Designing a minibinder against 3-hydroxybutyryl-CoA dehydratase

Our target is 3-hydroxybutyryl-CoA dehydratase, represented by this sequence: MNAKLAFEDLKLEETREAVVVESLTRTQIVQYAAGSGDFNPIHHDETFATKAAGYPSVFAHGMLTMGLTGRLLTDWLGDGVLRSFGVRFVRQVWPGDSLKATGRVTRLEPGAGEGLVEIELVTSNQKGEPVVTGSATAVLPRRG

The minibinder we start from is: MSDIRVTIEFTPLGPDRVTADVRVEDDEDGVLYVALRRAPRRDPADLLRLLVAAAENGTAPGYRPERDPATGRLVLVPDDDD

Computed backbone of the complex, before any changes:
């Protein structure tokens, strides 16, 4: 566990945000398909996505956008501190989109030696439209 | 777009390992459960990549697939730990 801060360093309603991708490329989506093994043609076959499935273009895997959202948490809180991470995919993410993840501390529960933190998550595109919503819980060490 | 929800529960196993239990809910396809046992501690993006590979292919690099006899869930166990 490599926590980047102590439980006491966080305050209720504190926020953190980061741009997690700028102008997502089709290459990045193909790289995710190869790394994940998710080769659903809606993510990489432009003809299938537009002609057969009726979308404006190919688009990102939901799990790619979940992973990008999760980077906010590890950059903020550190590695190995998460206990739960859950999301809902609420809008497609298209090539060219930029995503900004925002976390808000909604719960702080002190314990003996460590504390539990709950964070509400929203990732939005360049138009301010949410694409992912969710929450996470983490356990952080206490200063004593 | 289908209403898809993903949740991960992390169970720490000492200082540098976790078990990640993943639930994927899809209104059209139902619920999928996958677990990675004794995985190295990683950021969520890397673990999600492995979990997607497990869901699509029934295995992931460096792991062997098993079924938990109590639950029937897919569990990936490191190849070289036993």

Every structure and binding effect described here is computed, and none has been measured.

1. We begin with Val52Glu, in the binder's first helix, and predicted affinity increases. Valine rests against the target's Ser36, Asp38 and Met63. Glutamate keeps those neighbours and also reaches target Tyr32, with which it makes a hydrogen bond. That bond and the added packing seem to outweigh the cost of a negative charge near Asp38. This design becomes the parent, meaning the best so far, on which we build and against which we compare.

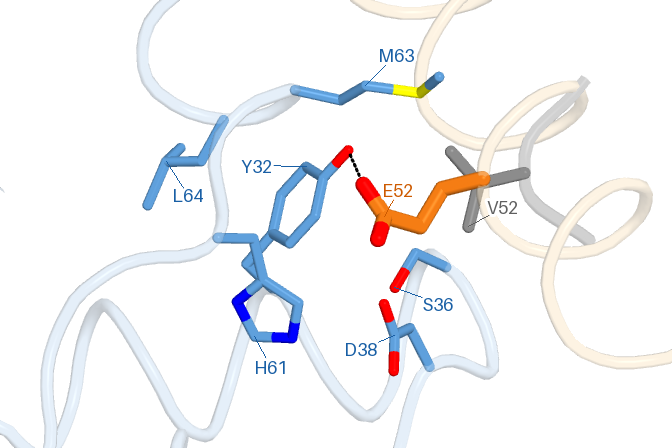
Val52Glu, with the old side chain in gray, the new one in orange, and target Tyr32, Ser36, Asp38, His61, Met63 and Leu64 in blue. In every panel, a dashed line is a polar contact in that particular model; a bond that most other predictions lack is treated as absent in the text.

2. Phe10Asp, in the binder's first strand, is strongly disfavored by the calculation. In the parent, Phe10 lies against the target's Leu82, Arg83 and Ser84, and its backbone pairs with that of Arg83. With aspartate, the model cannot place the binder reliably. A short, charged side chain is probably a poor substitute for the broad aromatic ring, even with an arginine nearby.

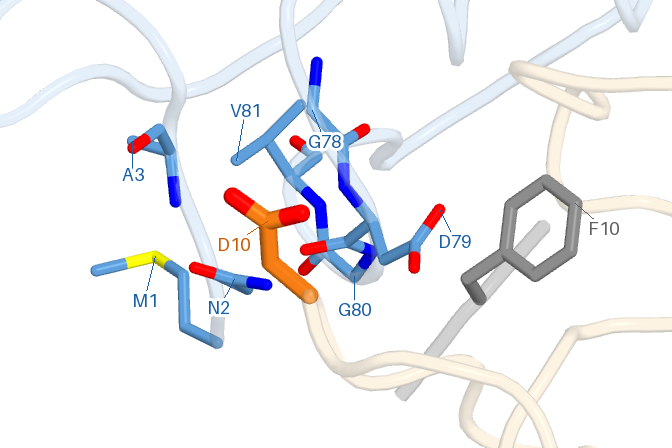
Phe10Asp laid onto the parent's pose, with target Met1 to Ala3 and Gly78 to Val81.

3. Now we combine Arg5Pro and Thr7Lys in the strand with Leu48Glu in the helix. By the model, this design is far less likely to bind. The original residues touch target Arg88, Gly86, and the pair Met63 and Met66, respectively, but the variant has no dependable pose to compare. Proline may distort the strand, and glutamate may put a charge among methionines, though we cannot separate the effects.

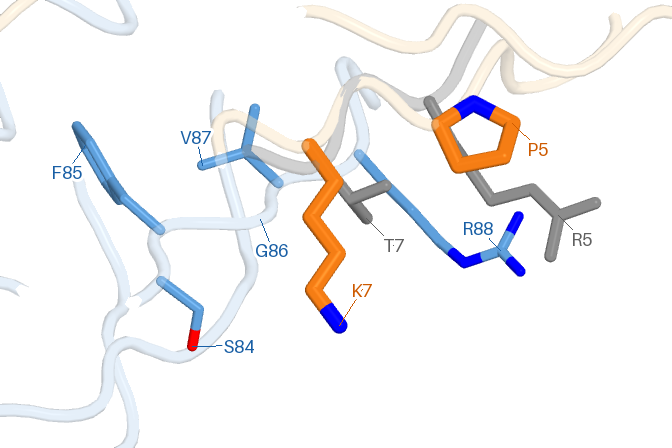
Thr7Lys and Arg5Pro beside target Ser84 to Arg88.

4. With Leu48Tyr alone, predicted affinity is about unchanged. Leucine sits against target Met63 and Met66, whereas tyrosine meets Met66, Gly67 and Phe85, and its backbone hydrogen-bonds to target Tyr32. Meanwhile, binder Pro15, Pro44 and Ala45 lose their respective contacts with target Met1, Phe85 and Gly67. The gains and losses appear to cancel, and we keep leucine.

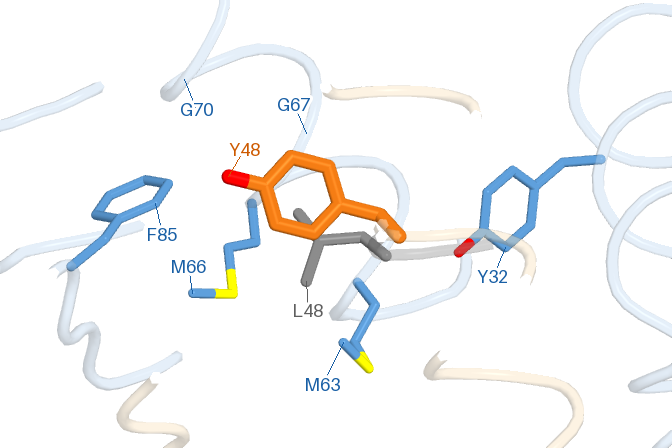
Leu48Tyr among target Tyr32, Met63, Met66, Gly67, Gly70 and Phe85.

5. Further along the helix comes Asn57Ala, and the modelled interface deteriorates sharply. The parent's asparagine hydrogen-bonds to the backbone of Gly37, in a target loop. Alanine has no polar side chain to offer and makes no lasting contact, and binder Arg41 also comes away from target Met1. The asparagine may therefore help to hold the whole helix in place.

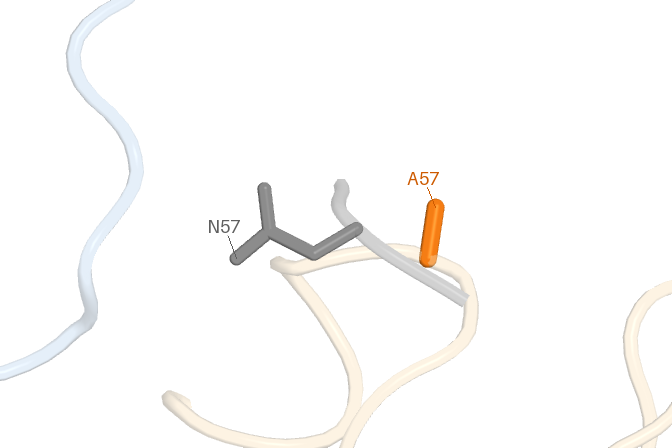
Asn57Ala, with the parent binder laid onto the new pose.

6. This design joins Glu9Asp in the strand to Leu48Gly and Glu56Arg in the helix, and is expected to reduce affinity. Position 9 only grazes target Arg83 and Ser84 either way. Arg56 turns a like-charge encounter with target Asp38 into a salt bridge, which looks helpful. Glycine, however, gives up leucine's packing against target Met63 and Met66, and tends to loosen a helix. That loss plausibly dominates, although the mutations are not tested separately.

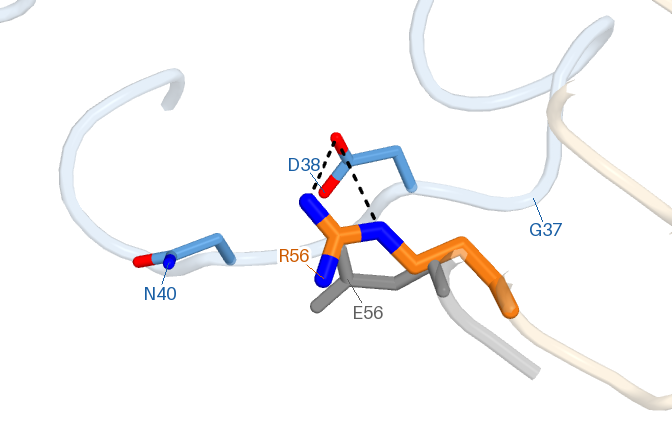
Glu56Arg with target Gly37, Asp38 and Asn40.

7. For Ala53Leu, also in the helix, predicted affinity decreases. The backbone hydrogen bond to target Ser36 survives, and leucine adds packing against the same residue, while binder Met1 loses touch with target Gln92. The local contacts do not explain the result. Perhaps the extra bulk shifts how the binder sits.

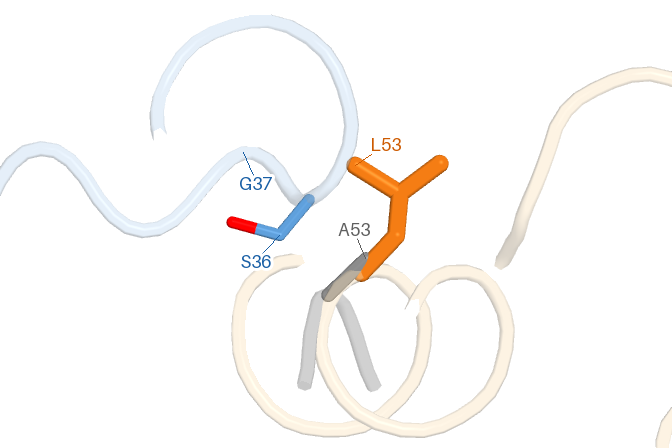
Ala53Leu next to target Ser36 and Gly37.

8. Back on the strand, Phe10Ser makes binding much less likely in the model. Phenylalanine's packing along target Leu82, Arg83 and Ser84 gives way to a complex with no well-defined arrangement. Serine is small and uncharged, which suggests that the trouble with aspartate goes beyond charge to the loss of the ring itself.

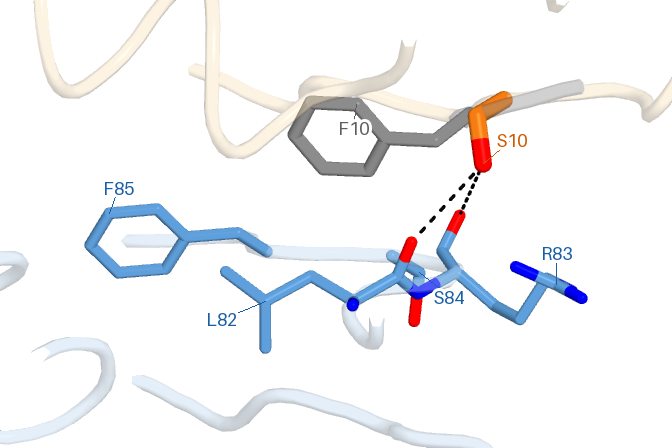
Phe10Ser with target Leu82, Arg83, Ser84 and Phe85.

9. Arg41Glu reverses a charge in a binder loop, and the calculation disfavors it heavily. We might expect a glutamate to suit nearby target Arg83. But the binder's arginine leans on target Met1 and Gly80 and donates a hydrogen bond to the Gly80 backbone, whereas glutamate finds no steady partner. Binder Pro44 also loses target Phe85. Arginine's reach and hydrogen bonding apparently count for more than the repulsion.

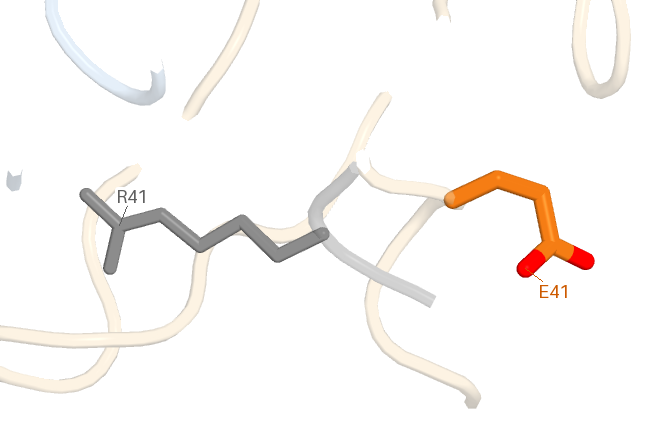
Arg41Glu, with the parent binder superimposed on the new pose.

10. Next is Phe10His, for which predicted affinity falls steeply. Histidine keeps a flat ring where phenylalanine meets target Leu82, Arg83 and Ser84, yet the binder's placement becomes uncertain. Aromatic character alone seems insufficient, probably because this ring is smaller and more polar.

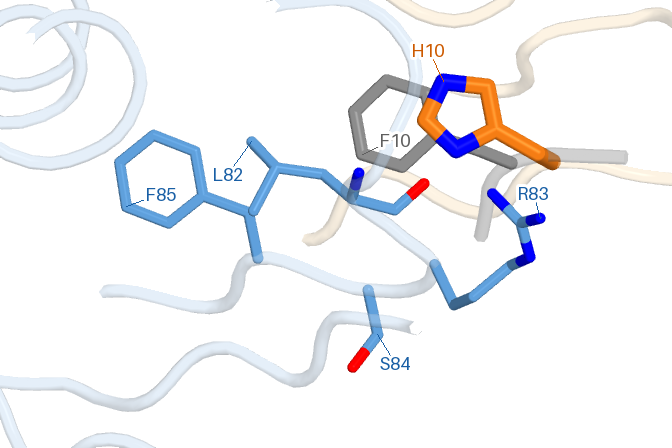
Phe10His alongside target Leu82 to Phe85.

11. Pro12Val, further along the same strand, is expected to reduce affinity greatly. Proline rests on target Arg83 in the parent, and with valine the model settles on no convincing complex. Both residues are small and nonpolar, so the difference may lie in the shape of proline's ring or its restraint on the backbone.

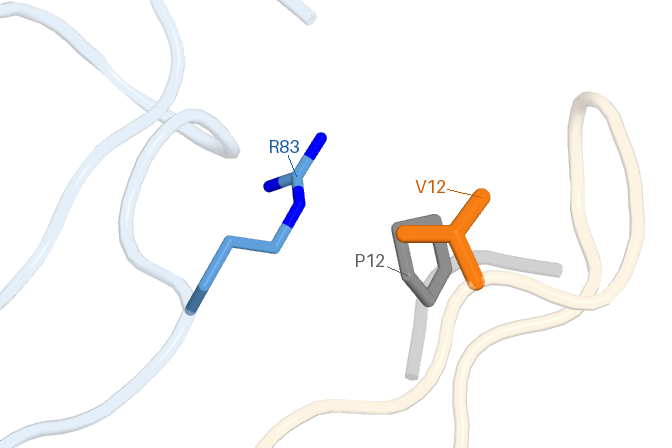
Pro12Val with target Arg83.

12. With Phe10Val, the modelled interface deteriorates, though less than with the other replacements here. Valine preserves the backbone pairing with target Arg83 but loses the packing on Leu82, Arg83 and Ser84. The backbone bond between binder Pro15 and target Met1 goes too. Being hydrophobic and suited to strands, valine may maintain the pose while being too short to cover the surface.

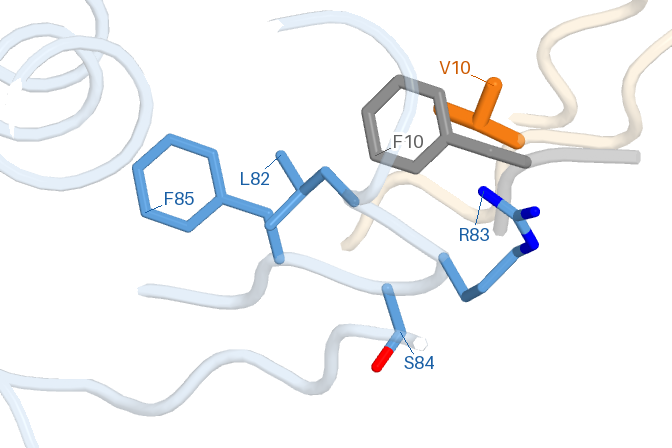
Phe10Val beside target Leu82, Arg83, Ser84 and Phe85.

13. Ala45Glu, near the start of the helix, is favored by the calculation. Alanine touches Gly67 in a target helix. Glutamate retains that contact and extends to form a salt bridge with target Arg71. Pairing opposite charges without sacrificing packing is the likely benefit. This design, carrying Val52Glu and Ala45Glu, is our new parent.

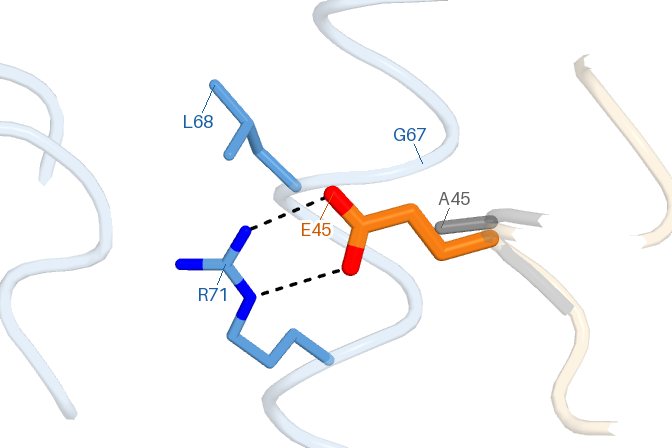
Ala45Glu with target Gly67, Leu68 and Arg71.

14. We now take Ile4Trp in the strand with Arg49His and Asn57Thr in the helix, and predicted affinity decreases. Tryptophan keeps the packing and backbone bond with target Phe89 and adds contact with Gly62. Histidine, like arginine, lies against target Tyr32 and Ser36. Threonine only brushes target Gly37, without asparagine's hydrogen bond, and binder Met1 loses target Val90. The missing bond echoes Asn57Ala and makes position 57 a suspect, but any of the mutations could contribute.

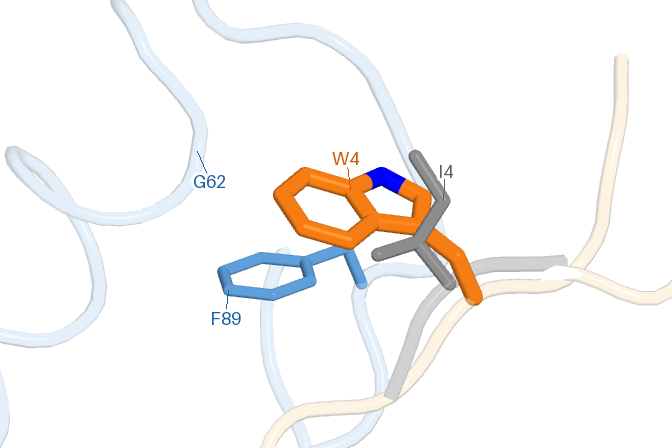
Ile4Trp with target Gly62 and Phe89.

15. Pro44Ala, Arg49Ala and Glu56Val, all in the helix, together give a design that the model finds less likely to bind. Ala44 loses proline's contacts with target Thr74, Leu82 and Phe85. Ala49 still touches target Tyr32 and Ser36, and Val56 meets target Asp38 without the charge repulsion. Elsewhere, binder Ala53 gains packing on target Ser36, while binder Thr7 leaves target Gly86. The lost packing at position 44 is a reasonable explanation, but it is not isolated.

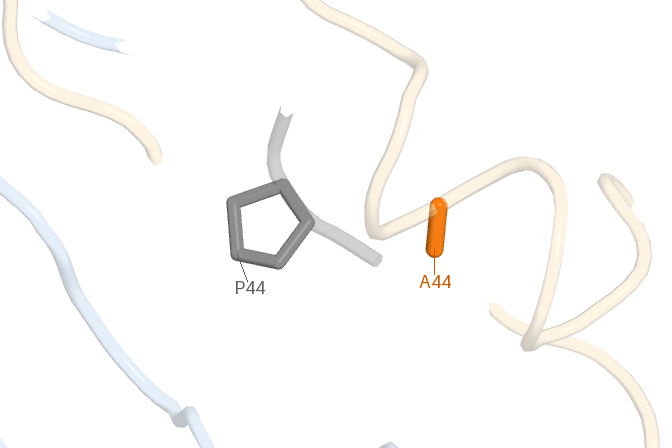
Pro44Ala, with the parent binder overlaid on the new pose.

16. The single strand mutation Ile4Glu brings a large drop in predicted affinity. Like isoleucine, glutamate touches target Phe89 and pairs with its backbone. The visible losses are elsewhere: binder Met1 leaves target Val90 and Arg91, and binder Arg41 loses its hydrogen bond to target Gly80. A carboxylate is presumably costly to draw out of water against a phenyl ring, and it may unsettle the wider fit.

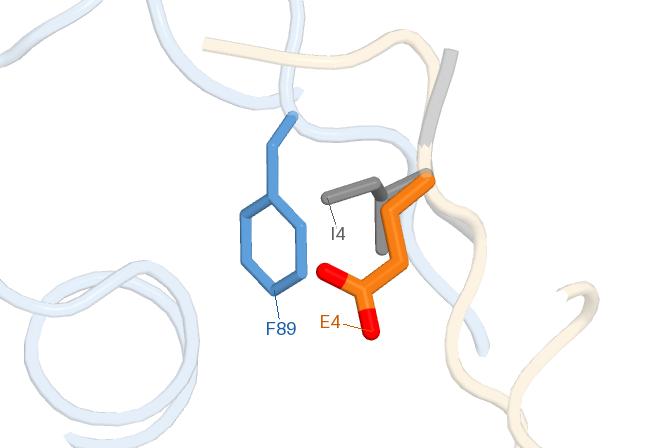
Ile4Glu beside target Phe89.

17. Here we have Thr7Arg in the first strand, Val34Met in the third and Pro44Val in the helix, and the modelled interface improves. Position 7 still rests on target Gly86, and position 34 has no stable target contact before or after. Val44 keeps proline's contacts with target Leu82 and Phe85 and exchanges Thr74 for Gly70, while binder Glu45 now also packs against its salt-bridge partner, target Arg71. The helix may sit more snugly, but no single mutation can take the credit. All three pass into the parent.

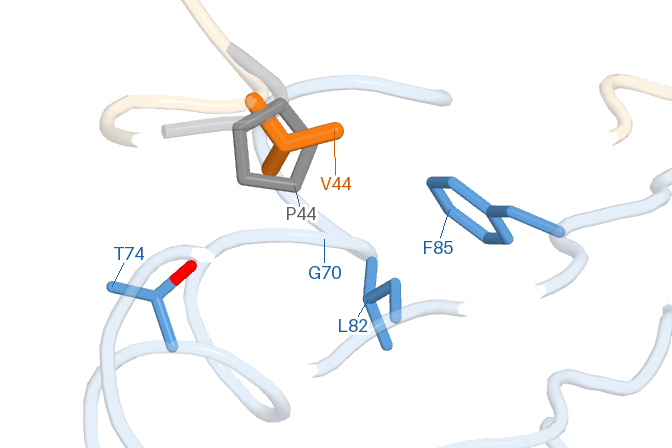
Pro44Val among target Gly70, Thr74, Leu82 and Phe85.

18. Ile4Glu, now made on this parent, is strongly disfavored by the calculation. This time position 4 loses both its packing and its backbone bond with target Phe89, and merely skims Val87 and Arg88. Binder Pro15 loses its bond to target Met1, and binder Val44 and Glu45 lose packing on target Gly70 and Arg71, respectively. Both backgrounds thus suggest that a negative charge is unwelcome beside Phe89.

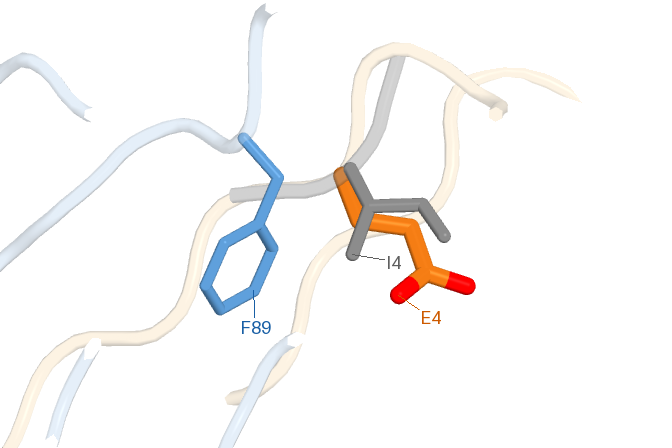
Ile4Glu with target Phe89.

19. Glu56Ser, in the helix, leaves predicted affinity essentially where it is. Serine keeps the contact with target Asp38 and removes the like-charge pairing. That repulsion seems to cost little, or else its removal is offset by serine's weaker preference for helices. The parent keeps Glu56.

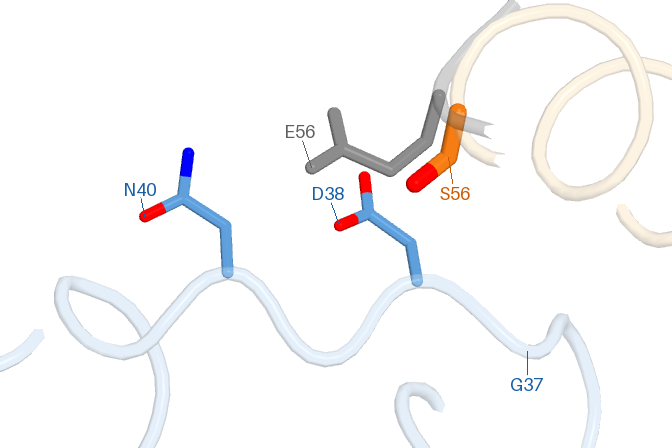
Glu56Ser near target Gly37, Asp38 and Asn40.

The best overall is design 17, which carries Thr7Arg, Val34Met, Pro44Val, Ala45Glu and Val52Glu. Its predicted affinity is far above that of the starting design, and its interface is modelled with confidence.

Its sequence is: MSDIRVRIEFTPLGPDRVTADVRVEDDEDGVLYMALRRAPRRDVEDLLRLLEAAAENGTAPGYRPERDPATGRLVLVPDDDD

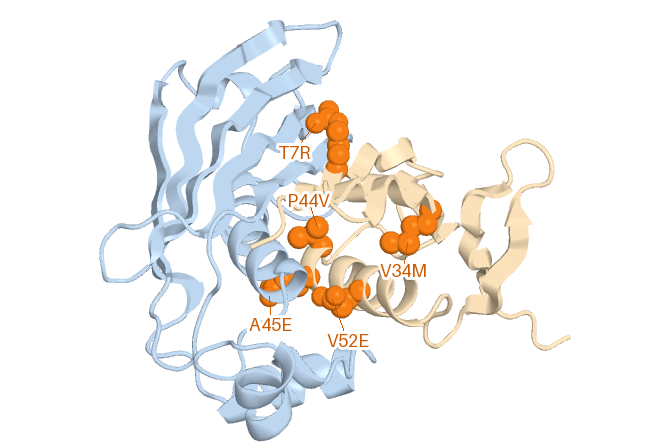
The whole final complex, with the target in pale blue, the binder in pale orange, and side chains that differ from the start as orange spheres.

So what does this target want from a binder? The predictions favor a strand whose positions 4, 6, 8 and 10 pair with the backbone of target Phe89, Val87, Phe85 and Arg83, with hydrophobic side chains along it. On the binder, that means Ile4 against target Phe89, Val6 and Ile8 against target Met66, and phenylalanine at position 10, with Pro12 close by.

Along the binder's helix, they favor nonpolar packing at position 44, where the best design has valine, and a substantial side chain at 48, where leucine and tyrosine fare alike. Polar residues do well where they have a definite partner on the target: Glu45 with Arg71, Glu52 with Tyr32, Asn57 with the Gly37 backbone and, from the loop, Arg41 with the Gly80 backbone. Binder position 56 is more forgiving, accepting glutamate or serine.

The binder changes to avoid, by these predictions, are glutamate at 4 or 41, smaller or more polar residues at 10, valine at 12, leucine's bulk at 53, and a side chain at 57 that gives up the hydrogen bond to the target's backbone.